# Substitutions in a nanobody directed at a DUF86 domain-containing protein

The target is a DUF86 domain-containing protein from Pseudomonadota: MKTSKKNLRTPDYLRHILDAIQQIEAYTSSMDYPAFQESRLILDAVVRNIEIIGEAARNISENDPAFTEQHANIPWEAMYAMRNRLAHGYFAVDARTVWQTIQDDLPELKGQISGVMKAD

The starting binder is a nanobody (VHH): EVQLVESGGGLVQAGGSLRLFCAASGFAVRDSNVAWLRQAPGKRREWVALIFGGGYTVYAKSVKDRFTISRDNAKNTVSLQMNSLKPEDTAIYFCAKLQGNVSESNASWGQGTQVTVSS

Predicted structure:
Amino acid sequence: MKTSKKNLRTPDYLRHILDAIQQIEAYTSSMDYPAFQESRLILDAVVRNIEIIGEAARNISENDPAFTEQHANIPWEAMYAMRNRLAHGYFAVDARTVWQTIQDDLPELKGQISGVMKAD
Amino acid sequence: EVQLVESGGGLVQAGGSLRLFCAASGFAVRDSNVAWLRQAPGKRREWVALIFGGGYTVYAKSVKDRFTISRDNAKNTVSLQMNSLKPEDTAIYFCAKLQGNVSESNASWGQGTQVTVSS
Repeated sequence: MKTSKKNLRTPDYLRHILDAIQQIEAYTSSMDYPAFQESRLILDAVVRNIEIIGEAARNISENDPAFTEQHANIPWEAMYAMRNRLAHGYFAVDARTVWQTIQDDLPELKGQISGVMKAD
Repeated sequence: EVQLVESGGGLVQAGGSLRLFCAASGFAVRDSNVAWLRQAPGKRREWVALIFGGGYTVYAKSVKDRFTISRDNAKNTVSLQMNSLKPEDTAIYFCAKLQGNVSESNASWGQGTQVTVSS
């Protein structure tokens, strides 16, 4: 029987990050910004996956600081902060900033996470 | 054109303090995501601190509670106050304007300022 989520390790959290990025890609790959801006369902789904990315990064940083020090070129703490950057309170999400994260941040982050996973 | 110029580096004894400055031109720091990164000889460049356009700040774990990133919108500068310095903080410190929120891809960089912390 597989262990519960409270027994997760760094490779599990790395997979969570990569899976969440891939899910955002699946949700948005056929969209332009006007279409994205008008879909509350997709926007909410993307934000949830960004939260997963941030939470996984925080868990790695807290539970495996040697790993994050070894890979200090990856902005672990800022990945957690992405959620706070995207929301201006619990009631508002800035669609333009979320779109910018998808276009400008996630491709490099995906490559970085994939790279450290292959090194294991 | 976007330019960033770092200053304030120097030699300081362990336990001491130093304040770095990043003078920005060609963009407004209040509207931008600006980061400090550092690179020690033979090591990869690493994140130190980031201030988002809205003023929210984030720090690498190794410098949290010792370093403070801040900005002066009137002077269009970003600064890094470094307290309780350690020899491991020795590096060239770079100021960067990020294109995205966290990624250094297509960032604009300054030329860096040397910080040396002696034991």

The site is largely helical. Target residues Pro75, Ala78, Ala81 and Met82 offer nonpolar surface, accompanied by the basic Arg85 and the acidic Asp104, Asp105 and Glu108. The nanobody meets them with its framework and its second and third complementarity-determining regions (CDR2 and CDR3). Numbering is sequential along each chain and follows no antibody scheme.

All structures and outcomes here are computed predictions, not measurements. Each candidate is compared with the reference, the best design so far, which is initially the starting binder.

## 1. Phe52→Tyr

Per the model, Phe52→Tyr probably impairs recognition of the target severely. In the reference, this CDR2 ring rests against target Ala81 and Arg85. Tyrosine adds only a hydroxyl, yet the candidate cannot be placed reliably on the target, so contacts cannot explain the loss. Phe52 stays.

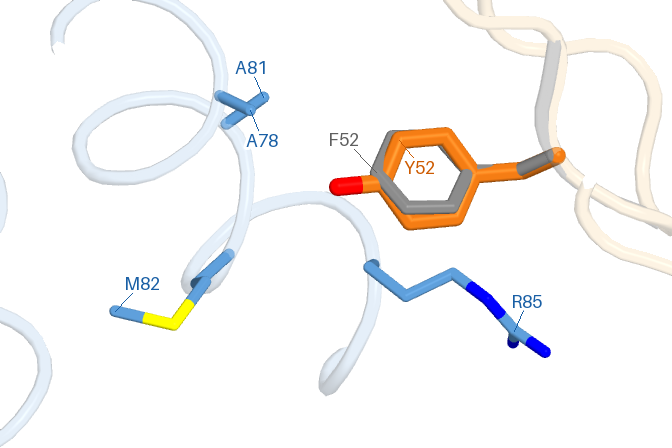
Phe52→Tyr is overlaid on the reference pose, with the old side chain gray, the new one orange, and target Ala78, Ala81, Met82 and Arg85 blue. Dashes in these pictures mark polar contacts in a single prediction; the text counts only contacts that most of the models share.

## 2. Val58→Ile

For the Val58→Ile variant, predicted binding deteriorates sharply. Framework Val58 lies against target Glu77, Ala78 and Ala81, whereas the isoleucine candidate has no dependable binding geometry. Alanines allow a close approach to a helix, so there may be little room for a longer side chain. Valine is retained.

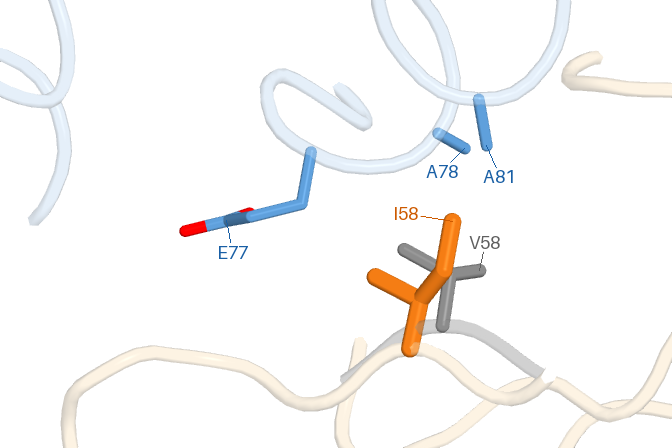
Val58→Ile is shown beside target Glu77, Ala78 and Ala81.

## 3. Phe52→Leu

The computed verdict on Phe52→Leu is much worse binding. Leucine remains hydrophobic but lacks the flat ring that meets target Ala81 and Arg85. Ring shape may therefore matter, although the complex is too uncertain to confirm this. The reference is unchanged.

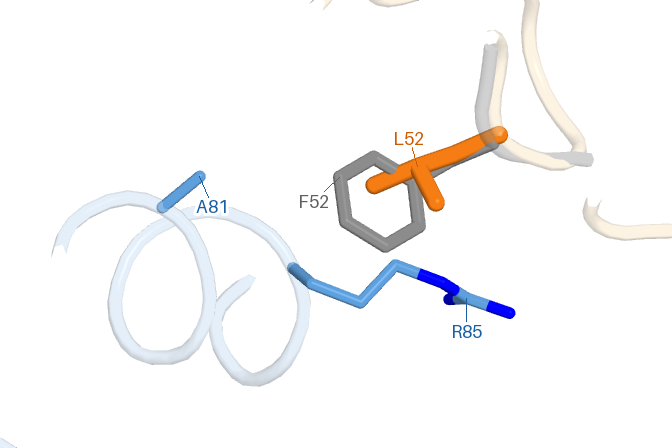
Phe52→Leu is superimposed on the reference pose near target Ala81 and Arg85.

## 4. Asn33→Tyr

When evaluated, Asn33→Tyr hurts predicted binding badly. Asn33, in the binder's CDR1, only grazes target Arg85, and with tyrosine the model finds no convincing arrangement. A lightly engaged position does not necessarily have space for a large ring. Asn33 is kept.

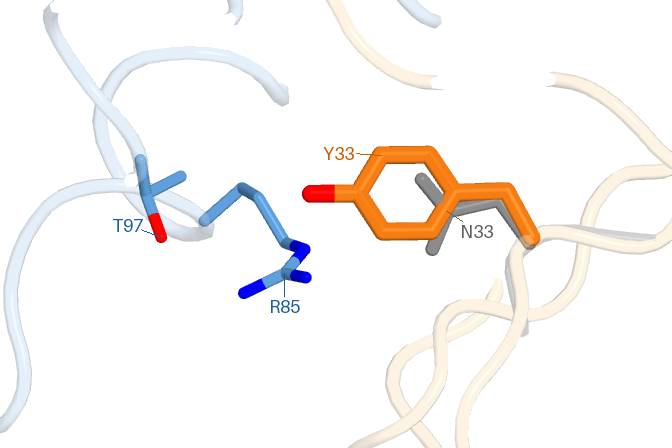
Asn33→Tyr appears with target Arg85 and Thr97.

## 5. Val102→Phe

According to the model, Val102→Phe probably enhances recognition greatly. Valine at this CDR3 position contacts target Pro75, Ala78, Met82 and Asp105. Phenylalanine keeps these contacts and the backbone hydrogen bond to Asp105, and also reaches target Met79, Thr101 and Leu109.

The ring appears to fill a mostly hydrophobic recess between helices that valine occupies only partly. This evidently outweighs the loss of packing between binder Ser103 and target Glu108. The candidate becomes the reference.

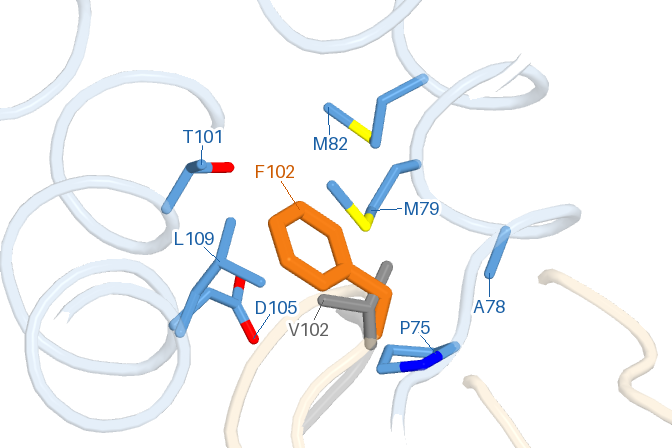
Val102→Phe is shown among target Pro75, Ala78, Met79, Met82, Thr101, Asp105 and Leu109.

## 6. Gly100→Tyr

With Gly100→Tyr, binding is expected to deteriorate greatly. The CDR3 glycine just brushes target Asp104 and Asp105, and the tyrosine candidate yields no trustworthy complex. Glycine fits tight spaces and adopts backbone angles unfavorable to other residues, and either property could matter here. It remains in place.

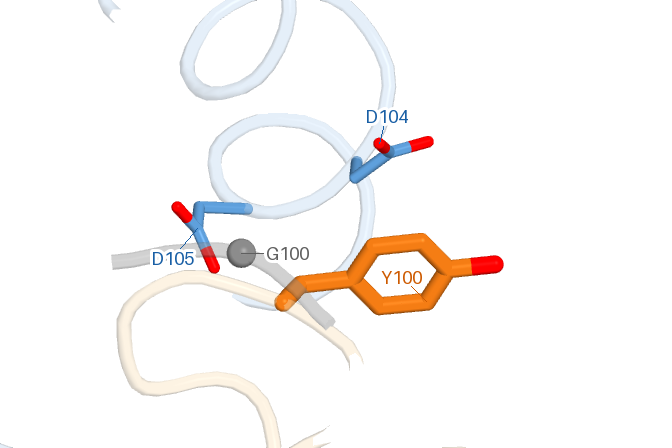
Gly100→Tyr is drawn next to target Asp104 and Asp105.

## 7. Tyr56→Glu

The predicted verdict on Tyr56→Glu is improved binding. The CDR2 tyrosine leans on target Ala81, while glutamate gives up that contact and lightly touches target Arg85. Binder Val58 also gains packing against target Ala78. Attraction between the carboxylate and the arginine may contribute, although no salt bridge is modelled. Glu56 joins Phe102 in the new reference.

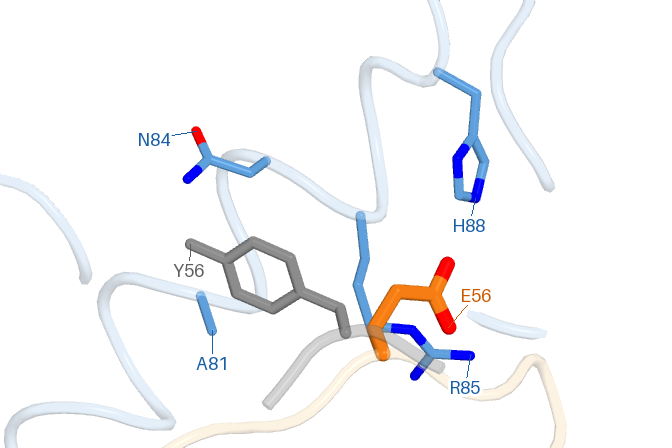
Tyr56→Glu is shown with target Ala81, Asn84, Arg85 and His88.

## 8. Val58→Lys

On evaluation, Val58→Lys greatly weakens predicted binding. Valine sits against target Glu77, Ala78 and Ala81. Lysine could in principle pair with that glutamate, but no reliable complex emerges. As with isoleucine, the likely difficulty is a longer side chain in a close-fitting spot. Val58 stays.

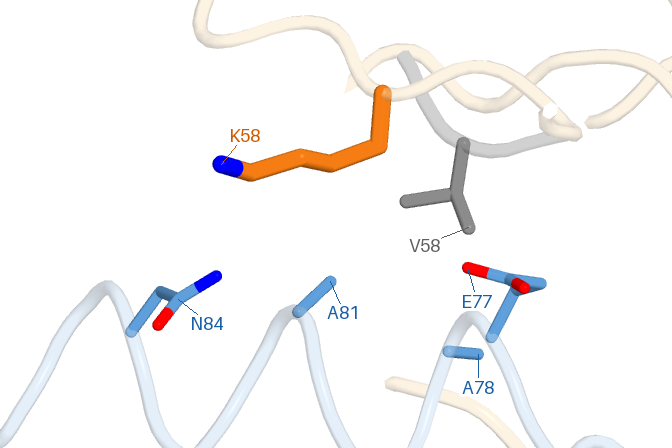
Val58→Lys appears beside target Glu77, Ala78, Ala81 and Asn84.

## 9. Phe102→Leu

Per the model, Phe102→Leu probably impairs recognition severely. Leucine touches target Pro75, Ala78, Met79, Met82 and Asp105 and preserves the backbone hydrogen bond, but it loses the ring's contacts with target Thr101 and Leu109. Binder Val58, Gln99 and Asn101 also lose packing against target Ala81, Asp104 and Met82, respectively.

Valine likewise falls short of target Thr101 and Leu109, which suggests that the recess needs reach as well as hydrophobicity. Phe102 is retained.

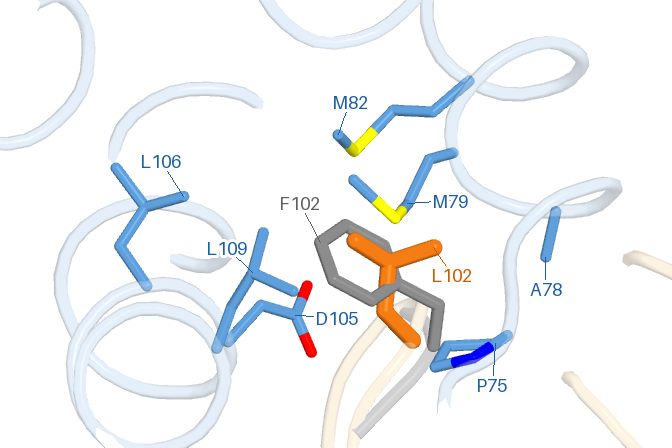
Phe102→Leu is shown among target residues including Pro75, Met79, Met82 and Leu109.

## 10. Ser105→Asn

For the Ser105→Asn variant, predicted binding persists essentially unchanged. Either CDR3 residue lies against target Glu108 and hydrogen-bonds to it through the backbone, an interaction that does not require serine. Elsewhere, binder Phe52 gains contact with target Ala81, while binder Glu104 loses its backbone hydrogen bond to target Glu108. The reference keeps serine.

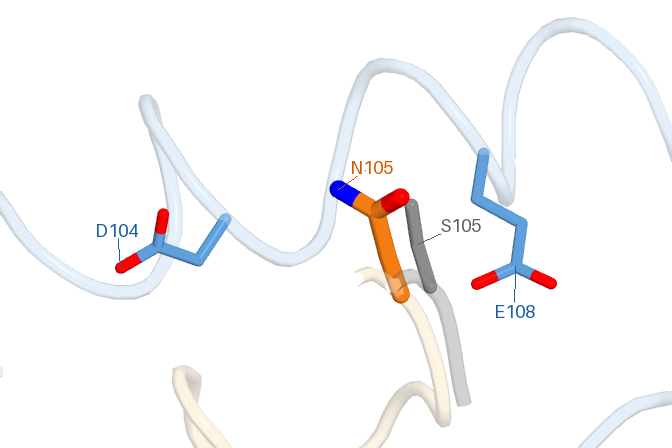
Ser105→Asn is drawn with target Asp104 and Glu108.

## 11. Phe52→Tyr

The computed verdict on Phe52→Tyr, now in a binder carrying Glu56 and Phe102, is steady binding. Phenylalanine here contacts target Met82 and Arg85. Tyrosine keeps only the arginine contact, and binder Ser105 loses packing against target Glu108.

The contrast with candidate 1 shows that a substitution's effect depends on its background. Perhaps the better-anchored interface can accommodate the hydroxyl. Tyrosine offers no clear gain and is not adopted.

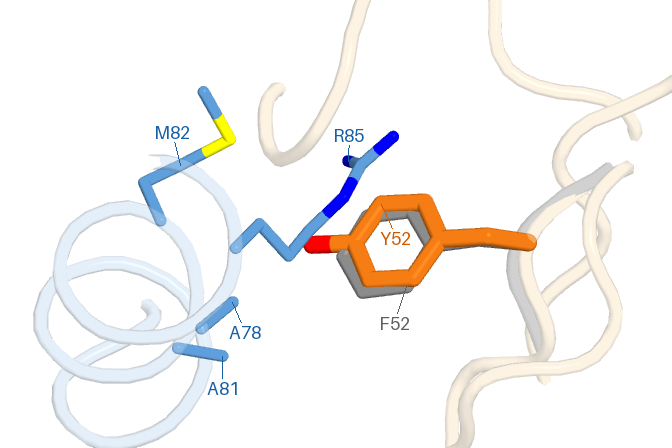
Phe52→Tyr is shown near target Ala78, Ala81, Met82 and Arg85.

## 12. Ser105→Arg

When evaluated, Ser105→Arg neither helps nor hurts predicted binding. Arginine retains serine's packing and backbone hydrogen bond with target Glu108 but forms no salt bridge, despite the opposite charges. Together with the asparagine result, this suggests that the position acts mainly through its backbone. The reference stands.

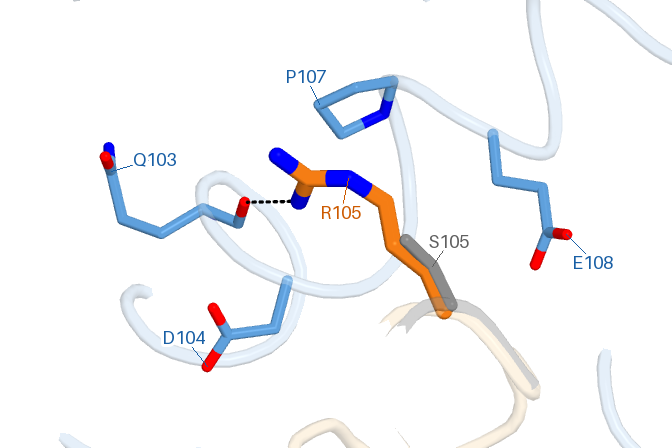
Ser105→Arg appears with target Gln103, Asp104, Pro107 and Glu108.

## 13. Phe52→Trp

The model indicates that Phe52→Trp probably enhances recognition. Phenylalanine touches target Met82 and Arg85, and the larger indole covers both along with target Ala81. A broad aromatic face suits nonpolar helix surface and can lie favorably against arginine, so the wider coverage plausibly explains the gain. Trp52 is carried forward with Glu56 and Phe102.

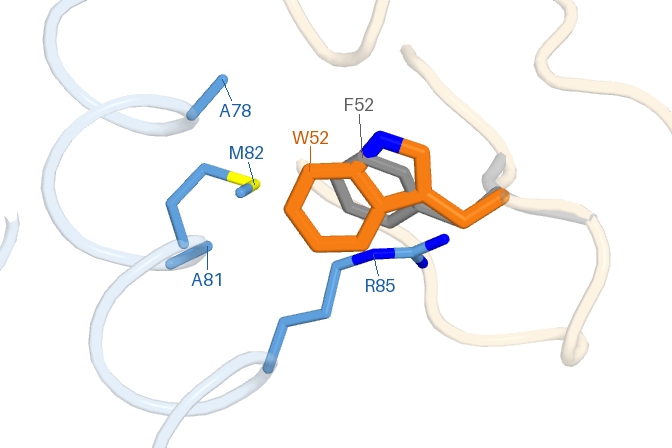
Phe52→Trp is drawn against target Ala78, Ala81, Met82 and Arg85.

## 14. Ser103→Pro

With Ser103→Pro, modelled binding deteriorates. The CDR3 serine rests against target Asp105, bonds to it through the backbone, and also hydrogen-bonds to target Glu108. Proline has neither an amide hydrogen nor a hydroxyl, and it exchanges these interactions for contact with target Pro75.

Binder Trp47 gains contact with target Glu77 but loses its hydrogen bonds to the backbone of target Ala72 and Asn73, along with its packing against Asn73. The lost polar interactions probably account for the decline. Ser103 stays.

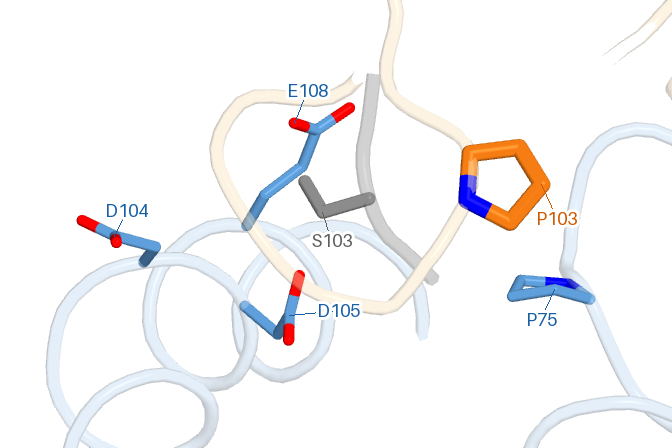
Ser103→Pro is shown with target Pro75, Asp104, Asp105 and Glu108.

## 15. Trp52→Leu

The predicted verdict on Trp52→Leu is much worse binding. Tryptophan spans target Ala81, Met82 and Arg85, whereas leucine makes only glancing contact with the arginine. Leucine thus fares poorly both here and in the starting binder, supporting a preference for an aromatic ring. Trp52 is retained.

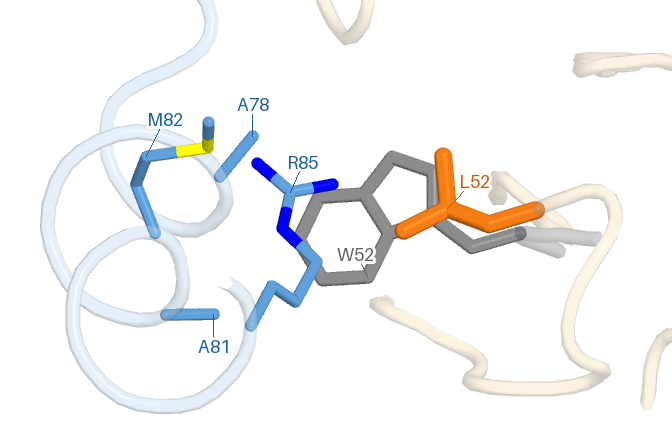
Trp52→Leu appears beside target Ala78, Ala81, Met82 and Arg85.

## 16. Ser103→Arg

On evaluation, Ser103→Arg hurts predicted binding. Arginine preserves serine's interactions with target Asp105 and replaces the hydrogen bond to target Glu108 with a salt bridge. It also lies against target Pro75 and Glu108 and hydrogen-bonds to target Gln112 and the backbone of target Asn73.

However, binder Trp47 loses its hold on target Asn73, and binder Glu104 loses its backbone hydrogen bond to target Glu108. These losses, perhaps with the cost of immobilizing a flexible side chain, seem to outweigh the local gains. Serine is kept.

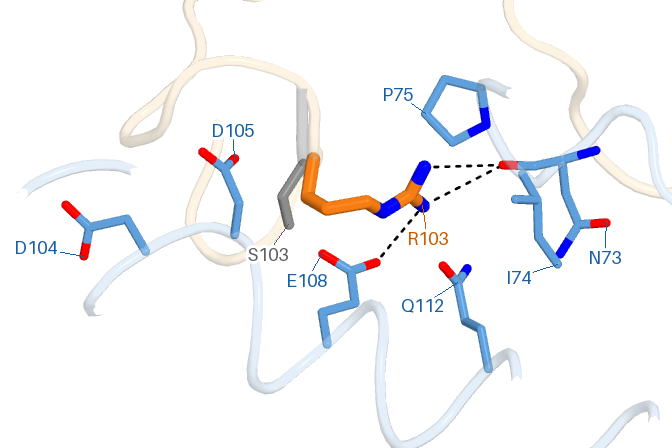
Ser103→Arg is shown among target residues including Asn73, Pro75, Asp105, Glu108 and Gln112.

## 17. Gly100→Arg

Per the model, Gly100→Arg probably impairs recognition severely. Glycine skims target Gln100, Asp104 and Asp105, while arginine presses against Asp104 and hydrogen-bonds to its backbone. In exchange, binder Gln99 loses its backbone hydrogen bond to target Gln100 and its packing against target Asp104, and binder Ser103 loses packing against target Asp105. As with tyrosine, bulk here may disturb the surrounding loop. Gly100 stays.

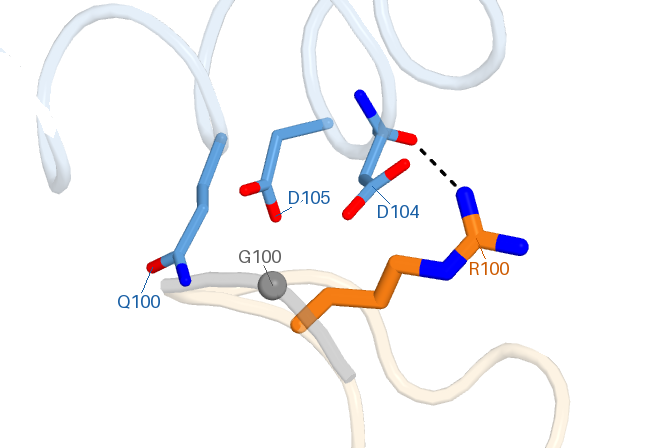
Gly100→Arg is drawn with target Gln100, Asp104 and Asp105.

## What this target wants from a binder

The best design is candidate 13, Phe52→Trp/Tyr56→Glu/Val102→Phe. Its interface is modelled with confidence, and its predicted binding is far better than that of the starting nanobody.

Its sequence is: EVQLVESGGGLVQAGGSLRLFCAASGFAVRDSNVAWLRQAPGKRREWVALIWGGGETVYAKSVKDRFTISRDNAKNTVSLQMNSLKPEDTAIYFCAKLQGNFSESNASWGQGTQVTVSS

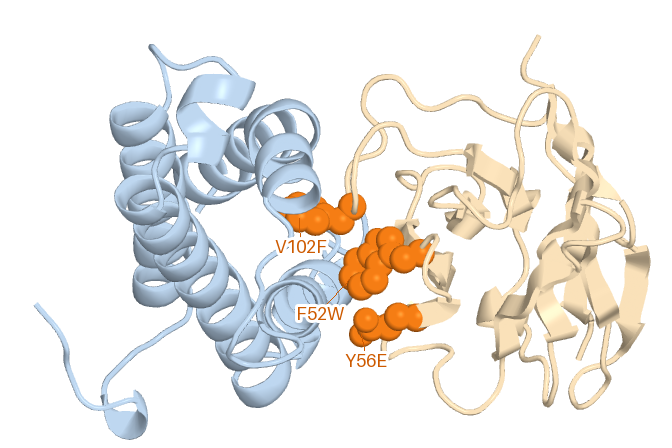
The final complex shows the target in pale blue and the binder in pale orange, with the side chains introduced by Phe52→Trp/Tyr56→Glu/Val102→Phe as orange spheres.

The predictions favor aromatic side chains at binder positions 102 and 52. Phenylalanine at 102 gives the largest gain, lying among target Pro75, Met79 and Met82 and reaching Thr101 and Leu109. Tryptophan at 52 covers target Ala81, Met82 and Arg85. Near that arginine, glutamate is preferred to tyrosine at binder position 56.

Around these anchors, the predictions favor small binder residues: valine at 58, glycine at 100 and serine at 103. The CDR3 backbone from Asn101 to Ser105 hydrogen-bonds to target Asp105 and Glu108, while framework Trp47 holds the target loop at Ala72 and Asn73. Binder position 105 is permissive, accepting serine, asparagine or arginine about equally.

The predictions disfavor leucine at either aromatic anchor, longer side chains at binder position 58, bulk at 100, tyrosine at 33 and proline at 103. Arginine opposite the target's acidic residues brings no predicted benefit at binder positions 100, 103 or 105. That surface appears better served by a loop that keeps its backbone hydrogen bonds than by added positive charge.